# Shaping a minibinder against a plant leucine-rich repeat protein

The starting design is a 71-residue minibinder that rests a helix, a loop and part of a beta sheet against its target, a leucine-rich repeat-containing N-terminal plant-type domain-containing protein. Every structure and binding outcome described here is computed rather than measured.

Target sequence: MESGGQCFLLQTILWLVLSGRCYSSHLDVQCLMTLQRSLIDPDNNLKYSWNFENTTEGVICNFNGVECWHPDENKVLSLRLSNMNLQGKFPAGLENCYSLTVLDLSNNKFTGPIPDDISKRIPSAASLNLSYNGFSGNIPSNLSNCSYLNTLDLQHNQLTGTIPWQISTLKSIDNF

Starting binder: MSKLEKVLEKANELIEENPDIRSLRLLSGQRPDDDDDGPGPYIRLYDEKSKTYYYIYVDKDGEAVEKEKEE

This is the structural model for those sequences.
């Protein structure tokens, strides 16, 4: 058996393992970077806190409004960005915060629709607060696919139309 | 019919009757301003014109009810 072939295979396996762990720990960083780029922060509530130059694991857990599952790991639990005068559309990149459980964007200046594919954007969300913004259009029926959702606050927006019947299938709200 | 289904149906009846309603809050847990509070779904609607909140929930008898509260 040639030693070169066996050495290449072990080296390739090591790369796949390391790349997988690095990629997983970088997803939440990518989530926050994309989110910040997608919105307008006129009062700089995020600008000086959300500094991505330090890549030490867990540094994002000290960012303004960010709470992690464990304070030394890049795994975002909550994004609490309430009352920060944030503007723009529904933030991008949240799907990369794959364990995000609490999203609070309340009391800001967001506009435009709640995404039709919201459950792909926040698949693990249990609490969604979009209240006191300028979100418009209909309430998307896709919210029913946020199967962990037990709290939904959409009050004081520009939303129209009836509440989609599919919302009634949210078992964590109904059975609480 | 589940509690959330009852609440949602009642809320939609109100929205269809009052097209000026622009706000929705859908929560689970302790209802505000109810002496017999227990966990359960409720919907709060707000009519900007009349400055009135509408609380829609299932009462202790299993019926969907609407309670008004002026701002």

On the binder's first helix, L4, L8, N12 and I15 cover a surface formed by target T162, I163, I167, S168 and I173. Binder L24 lies against target I139 and I163, binder R25 forms a salt bridge with target D153, and binder L26 meets target L152 and I173. The backbone of this stretch also hydrogen-bonds to the target's backbone. From the second strand, binder R44 and Y46 reach target Q155 and H156.

Each step mutates the current lead, the best design so far.

## The first helix and the fourth strand

Step 1. What does L8F, in the binder's first helix, do?

Result: Predicted affinity is far lower. The leucine fits against target I163, I167 and S168, whereas the phenylalanine variant cannot be placed reliably on the target. The rigid ring is probably too bulky for this spot.

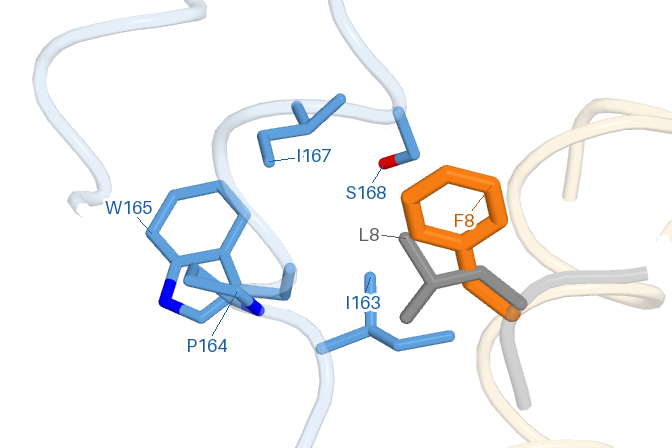
L8F beside target I163, I167 and S168, with the old side chain gray, the new one orange and target residues blue. In every panel, a dashed line is a polar contact in that particular model; a bond that most other predictions lack is treated as absent in the text.

Step 2. How does A64V, in the fourth strand, fare?

Result: It is superior by the score, and A64V is carried forward in the current lead. Neither residue makes a lasting contact with the target, and binder R25 stops leaning on target Q155, so the contacts do not explain the gain. Valine favors beta strands and may steady the binder's sheet.

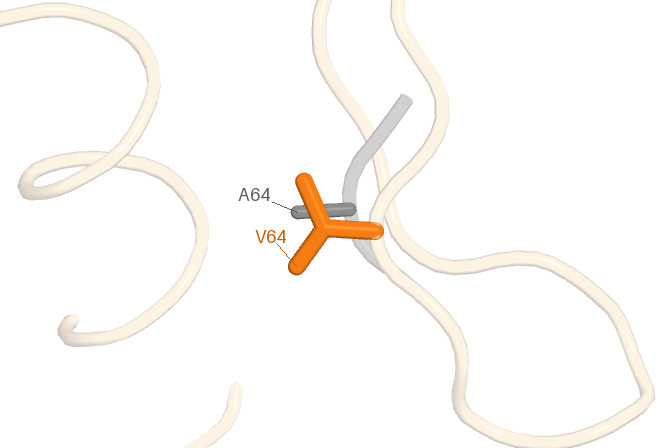
A64V, with no target residue near enough to be drawn.

## The sheet and its neighboring loops

Step 3. What follows from pairing L26R in the first strand with V58I in the third?

Result: The pair is expected to hurt greatly. Binder L26 has a backbone hydrogen bond to target L152 and nonpolar contacts with L152 and I173. Arginine gives these up to lie against target D153, while binder position 58 stays off the interface. Losing the leucine is the likelier cause, though this step alone cannot separate the mutations.

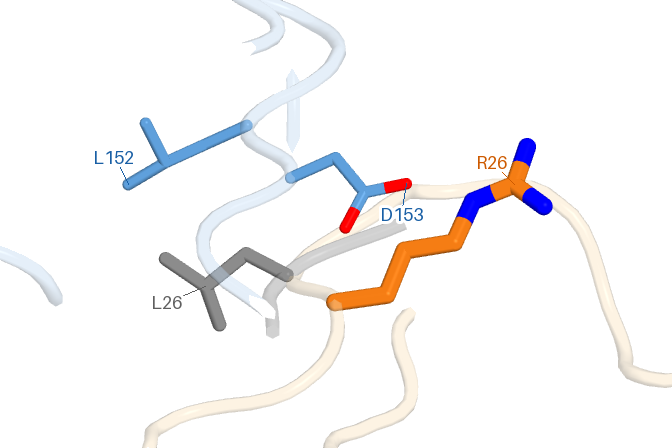
L26R near target L152 and D153, with the old binder overlaid on the new pose.

Step 4. How do the loop mutations L24S and P32I perform together?

Result: Predicted affinity is lower. Serine still touches target I163 but loses the leucine's contact with I139 and its backbone bond to L154. Binder position 32 has no consistent partner either way. Leaving target I139 without a replacement nonpolar partner plausibly costs something, although P32I may contribute.

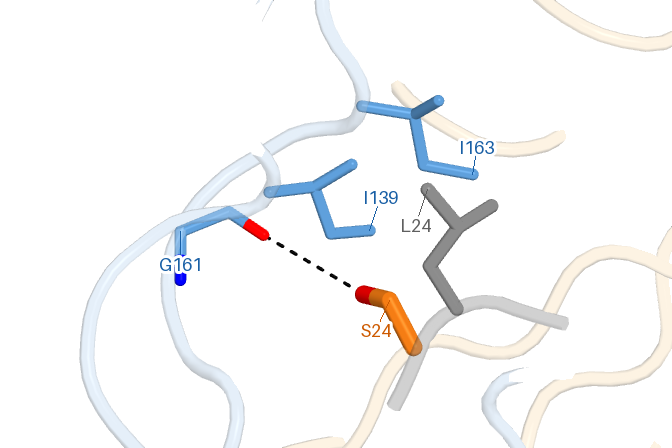
L24S near target I139, G161 and I163, with the old binder overlaid on the new pose.

Step 5. What happens with Y46S in the second strand and Y53L in the third?

Result: The variant is far inferior by the score. Binder Y46 rests on target H156, and binder Y53 grazes target Y132, Q155 and H156. With both rings gone, the prediction settles on no trustworthy arrangement. The tyrosines may support the interface, the binder's fold or both.

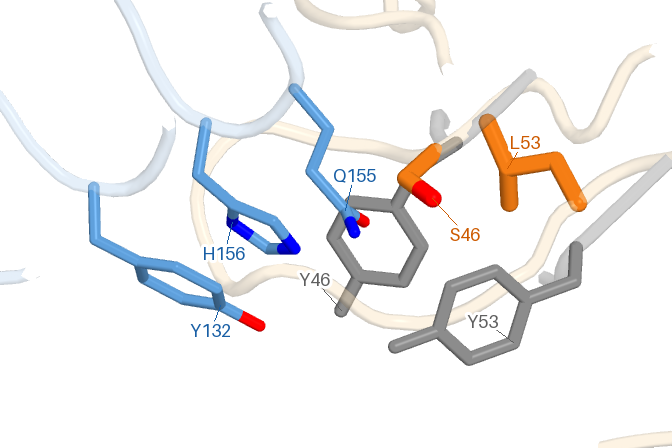
Y46S and Y53L near target Y132, Q155 and H156, with the variant overlaid on the earlier pose.

Step 6. Does Q30E, in the loop after the first strand, matter?

Result: It is expected to reduce affinity. Neither side chain holds a contact with the target, so the contacts offer no explanation. One possibility is that added negative charge is unwelcome in a binder loop already rich in aspartate.

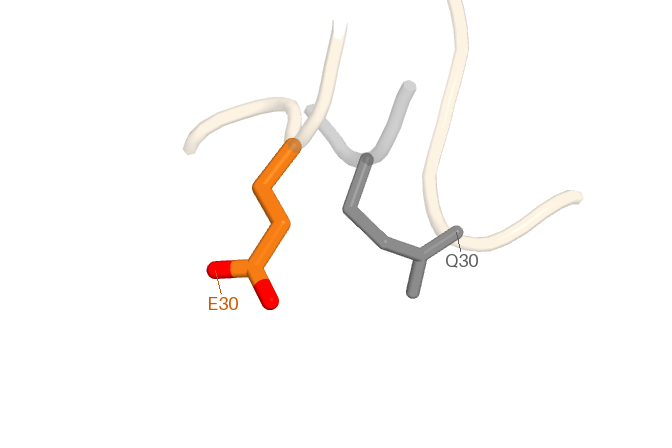
Q30E, with the old binder overlaid on the new pose and no target residue close enough to show.

Step 7. What is the effect of P41K, just before the second strand?

Result: Predicted affinity is lower. Lysine keeps the proline's contact with target F176 and adds hydrogen bonds to the backbone of target N150 and S172. Such bonds compete with water and may not repay the loss of proline's rigidity.

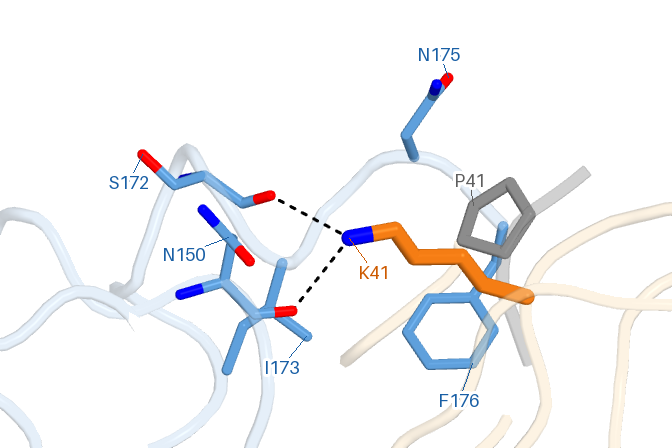
P41K near target N150, S172 and F176.

Step 8. How does S23Y, in the loop before the first strand, compare?

Result: It is inferior by the score. Serine touches target Q155 and bonds to the backbone of H156. Tyrosine reaches target I139, T160 and I163 and bonds to the backbones of H156 and G161. Meanwhile, binder L24 loses its backbone bond to target L154, and binder P41 and Y46 leave target F176 and H156. The large ring seems to win its contacts at the expense of others.

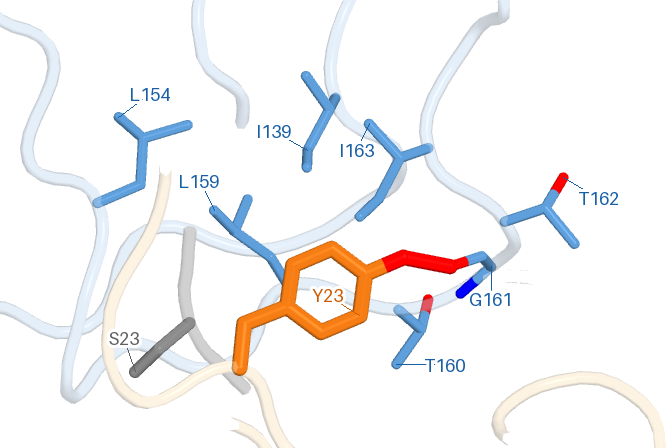
S23Y among target I139, T160, G161 and I163.

Step 9. What does an aromatic ring do in the loop mutation P41Y?

Result: This mutation is expected to hurt. Tyrosine retains target F176, adds contacts with N150, I173 and N175, and bonds to the N150 backbone. As with lysine, a broader contact brings no benefit, which suggests that proline matters for the shape it gives the loop.

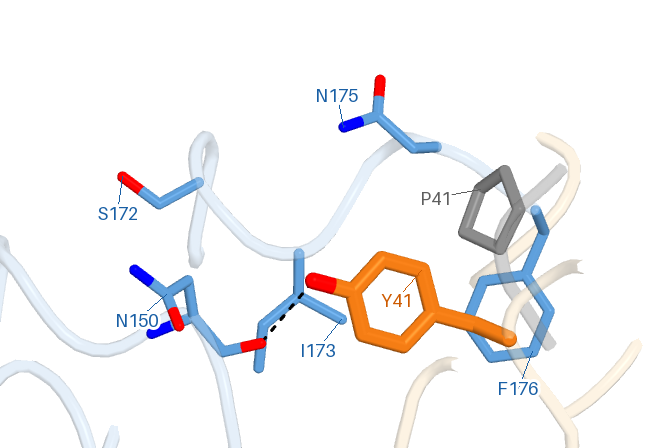
P41Y beside target N150, I173, N175 and F176.

Step 10. What does the first-strand mutation L26R do alone?

Result: Predicted affinity is far lower, so this mutation suffices for a large loss. Arginine again trades target L152 and I173 for D153. The neighbors slide along: binder L27 takes over the vacated site, and the backbone bond to target L154 passes from binder L24 to R25. Binder S23 also lets go of target Q155 and H156. Two consecutive arginines appear to suit this partly nonpolar surface poorly.

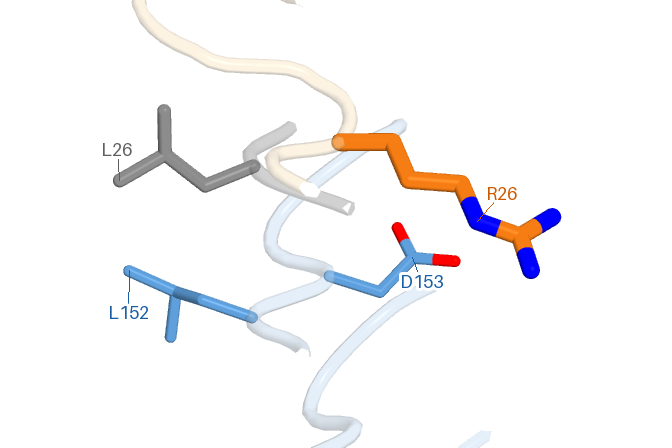
L26R with target L152 and D153, the old binder superimposed on the new pose.

## Around target H156 and the second strand

Step 11. How does Y46N, in the second strand, fare?

Result: It is expected to reduce affinity. Asparagine only brushes target H156, against which the tyrosine lies firmly. Binder E48 gains a hydrogen bond to that histidine and binder S28 reaches target I173, but binder P41 loses target F176. A broad ring probably serves the histidine better than a small polar group.

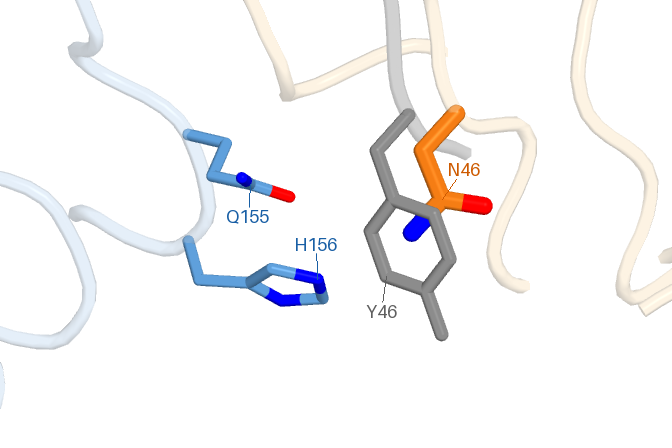
Y46N next to target Q155 and H156.

Step 12. What comes of combining the loop mutation R22V with Y46Q?

Result: The combination is inferior by the score. Binder R22 skims target L154 and N157 through T160, while valine skims only N157 and L159. Glutamine replaces the ring's contact on target H156 with a hydrogen bond. The outcome fits a preference for tyrosine at 46, but either mutation could be responsible.

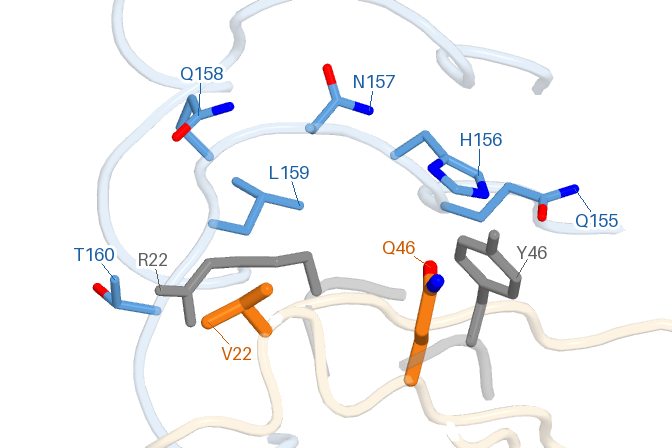
R22V and Y46Q along the target stretch from Q155 to T160.

Step 13. What happens when P41V in the loop joins L45Y in the second strand?

Result: Predicted affinity is much lower. In the current lead, binder P41 meets target F176 and binder L45 only just reaches target I163. The variant has no dependable placement. A looser loop or crowding by the tyrosine could explain this, and the two cannot be told apart here.

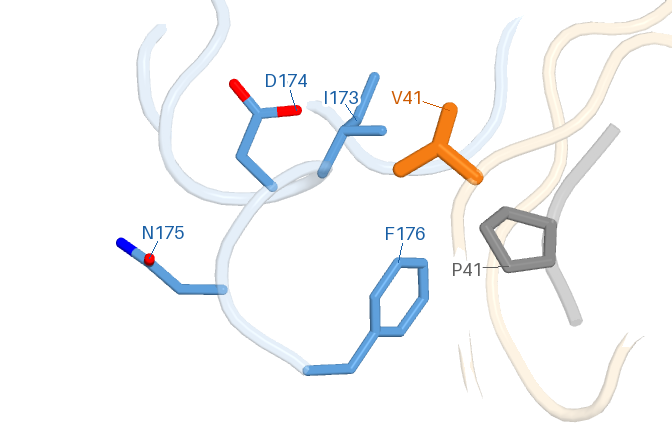
P41V near target I173, D174, N175 and F176.

## The loop leading into the first strand

Step 14. How does L26R behave alongside the loop mutation R22Y?

Result: The pair is expected to reduce affinity sharply. Tyrosine loses the faint contacts of binder R22, and R26 merely grazes target T151 and L152. Binder L27 inherits the backbone bond to target L152, while binder S23 again releases target Q155 and H156. L26R alone does comparable damage, so little can be concluded about R22Y.

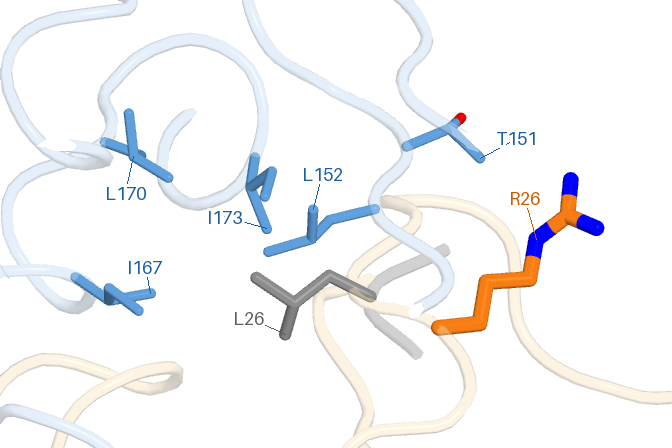
L26R near target T151, L152 and I173.

Step 15. What do the adjacent loop mutations L24S and R25P do together?

Result: Predicted affinity is far higher, and both mutations enter the current lead. The binder shifts, and proline takes over the former role of L24, lying against target I139 and I163 with backbone hydrogen bonds to L154 and Q155. Binder S24 moves to target Q155, and binder S23 to target T160 and G161. The salt bridge from R25 disappears, and binder L26 gives up its backbone bond to target L152 and now meets D153.

In effect, the segment slides by one residue. Proline plausibly supplies the nonpolar cover missing in step 4 while stiffening the loop. R25P is not tested alone, however, so the gain belongs to the pair.

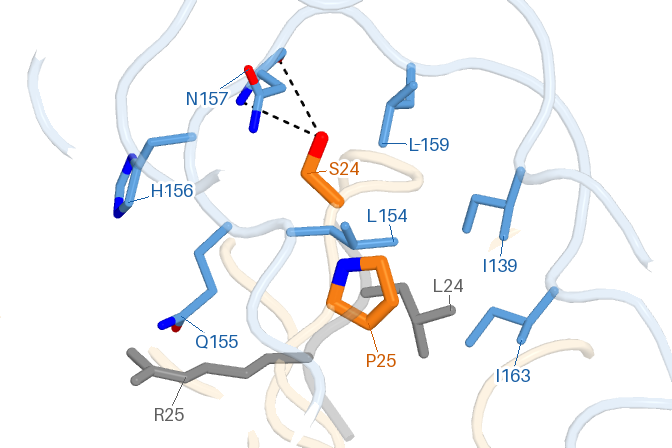
L24S and R25P near target I139, L154, Q155 and I163, with the old binder overlaid on the new pose.

## The first helix, the N-terminus and target H156

Step 16. How does L8I, in the first helix, compare?

Result: Predicted affinity is essentially unchanged, and the current lead keeps its leucine. Isoleucine touches the same target residues, I163, I167 and S168. Taken with L8F, this suggests that the site accepts different branching in a medium-sized aliphatic side chain more readily than extra bulk.

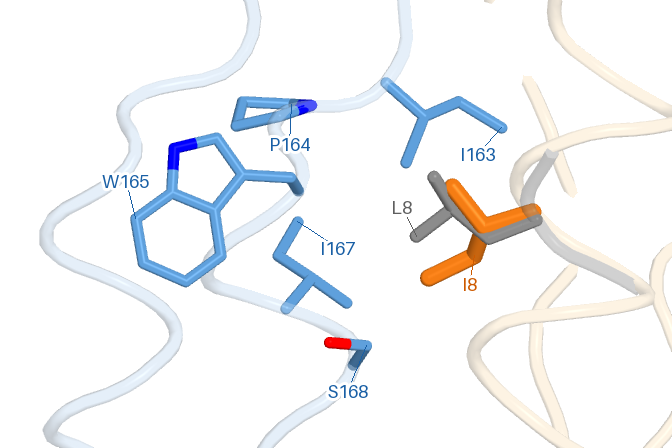
L8I beside target I163, I167 and S168.

Step 17. What is the effect of S2K, near the N-terminus, together with Y46Q?

Result: This variant is far inferior by the score. Serine lightly touches target S168 and D174, whereas lysine settles against D174, and binder L8 gains target W165. Glutamine again swaps ring contact with target H156 for a hydrogen bond. The missing tyrosine is a reasonable suspect, but the contacts do not account for the size of the drop, and S2K may share in it.

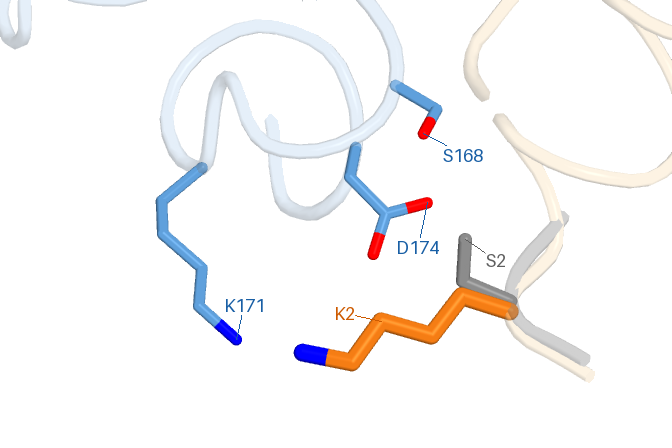
S2K near target S168, K171 and D174.

## The whole interface

The best design overall comes from step 15 and carries L24S, R25P and A64V. It is far superior to the start by the score, and its interface is predicted with confidence.

Final binder: MSKLEKVLEKANELIEENPDIRSSPLLSGQRPDDDDDGPGPYIRLYDEKSKTYYYIYVDKDGEVVEKEKEE

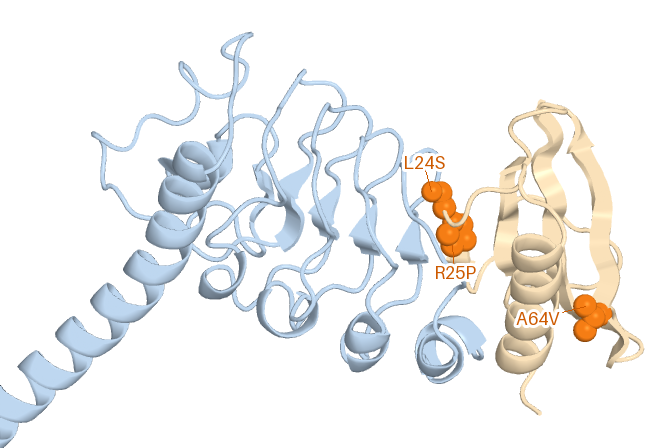
The final complex, with the target pale blue, the binder pale orange and the side chains from L24S, R25P and A64V as orange spheres.

The predictions favor nonpolar cover over target I139, I163, I167 and I173, supplied by binder L4, L8, I15, P25, P41 and I43. Position 8 suits leucine or isoleucine, and polar N12 adds a hydrogen bond to the target's I163 backbone.

They also favor backbone pairing along target N150, L152, L154 and Q155, made by binder G29, L27 and P25, with serine and proline together at 24 and 25. At the target's polar patch, binder R44 bonds to Q155, while H156 receives an aromatic contact from binder Y46 and a hydrogen bond from binder Y53. Proline at 41 and valine at 64 are preferred, possibly for the shape they give the binder.

The predictions argue against aromatic bulk at binder positions 8 and 23, arginine at 26, glutamate at 30, replacing P41 or Y46, and removing L24 without another nonpolar residue to take its place. On this target, they tend to reward a well-fitted backbone and snug nonpolar contact over additional side-chain hydrogen bonds.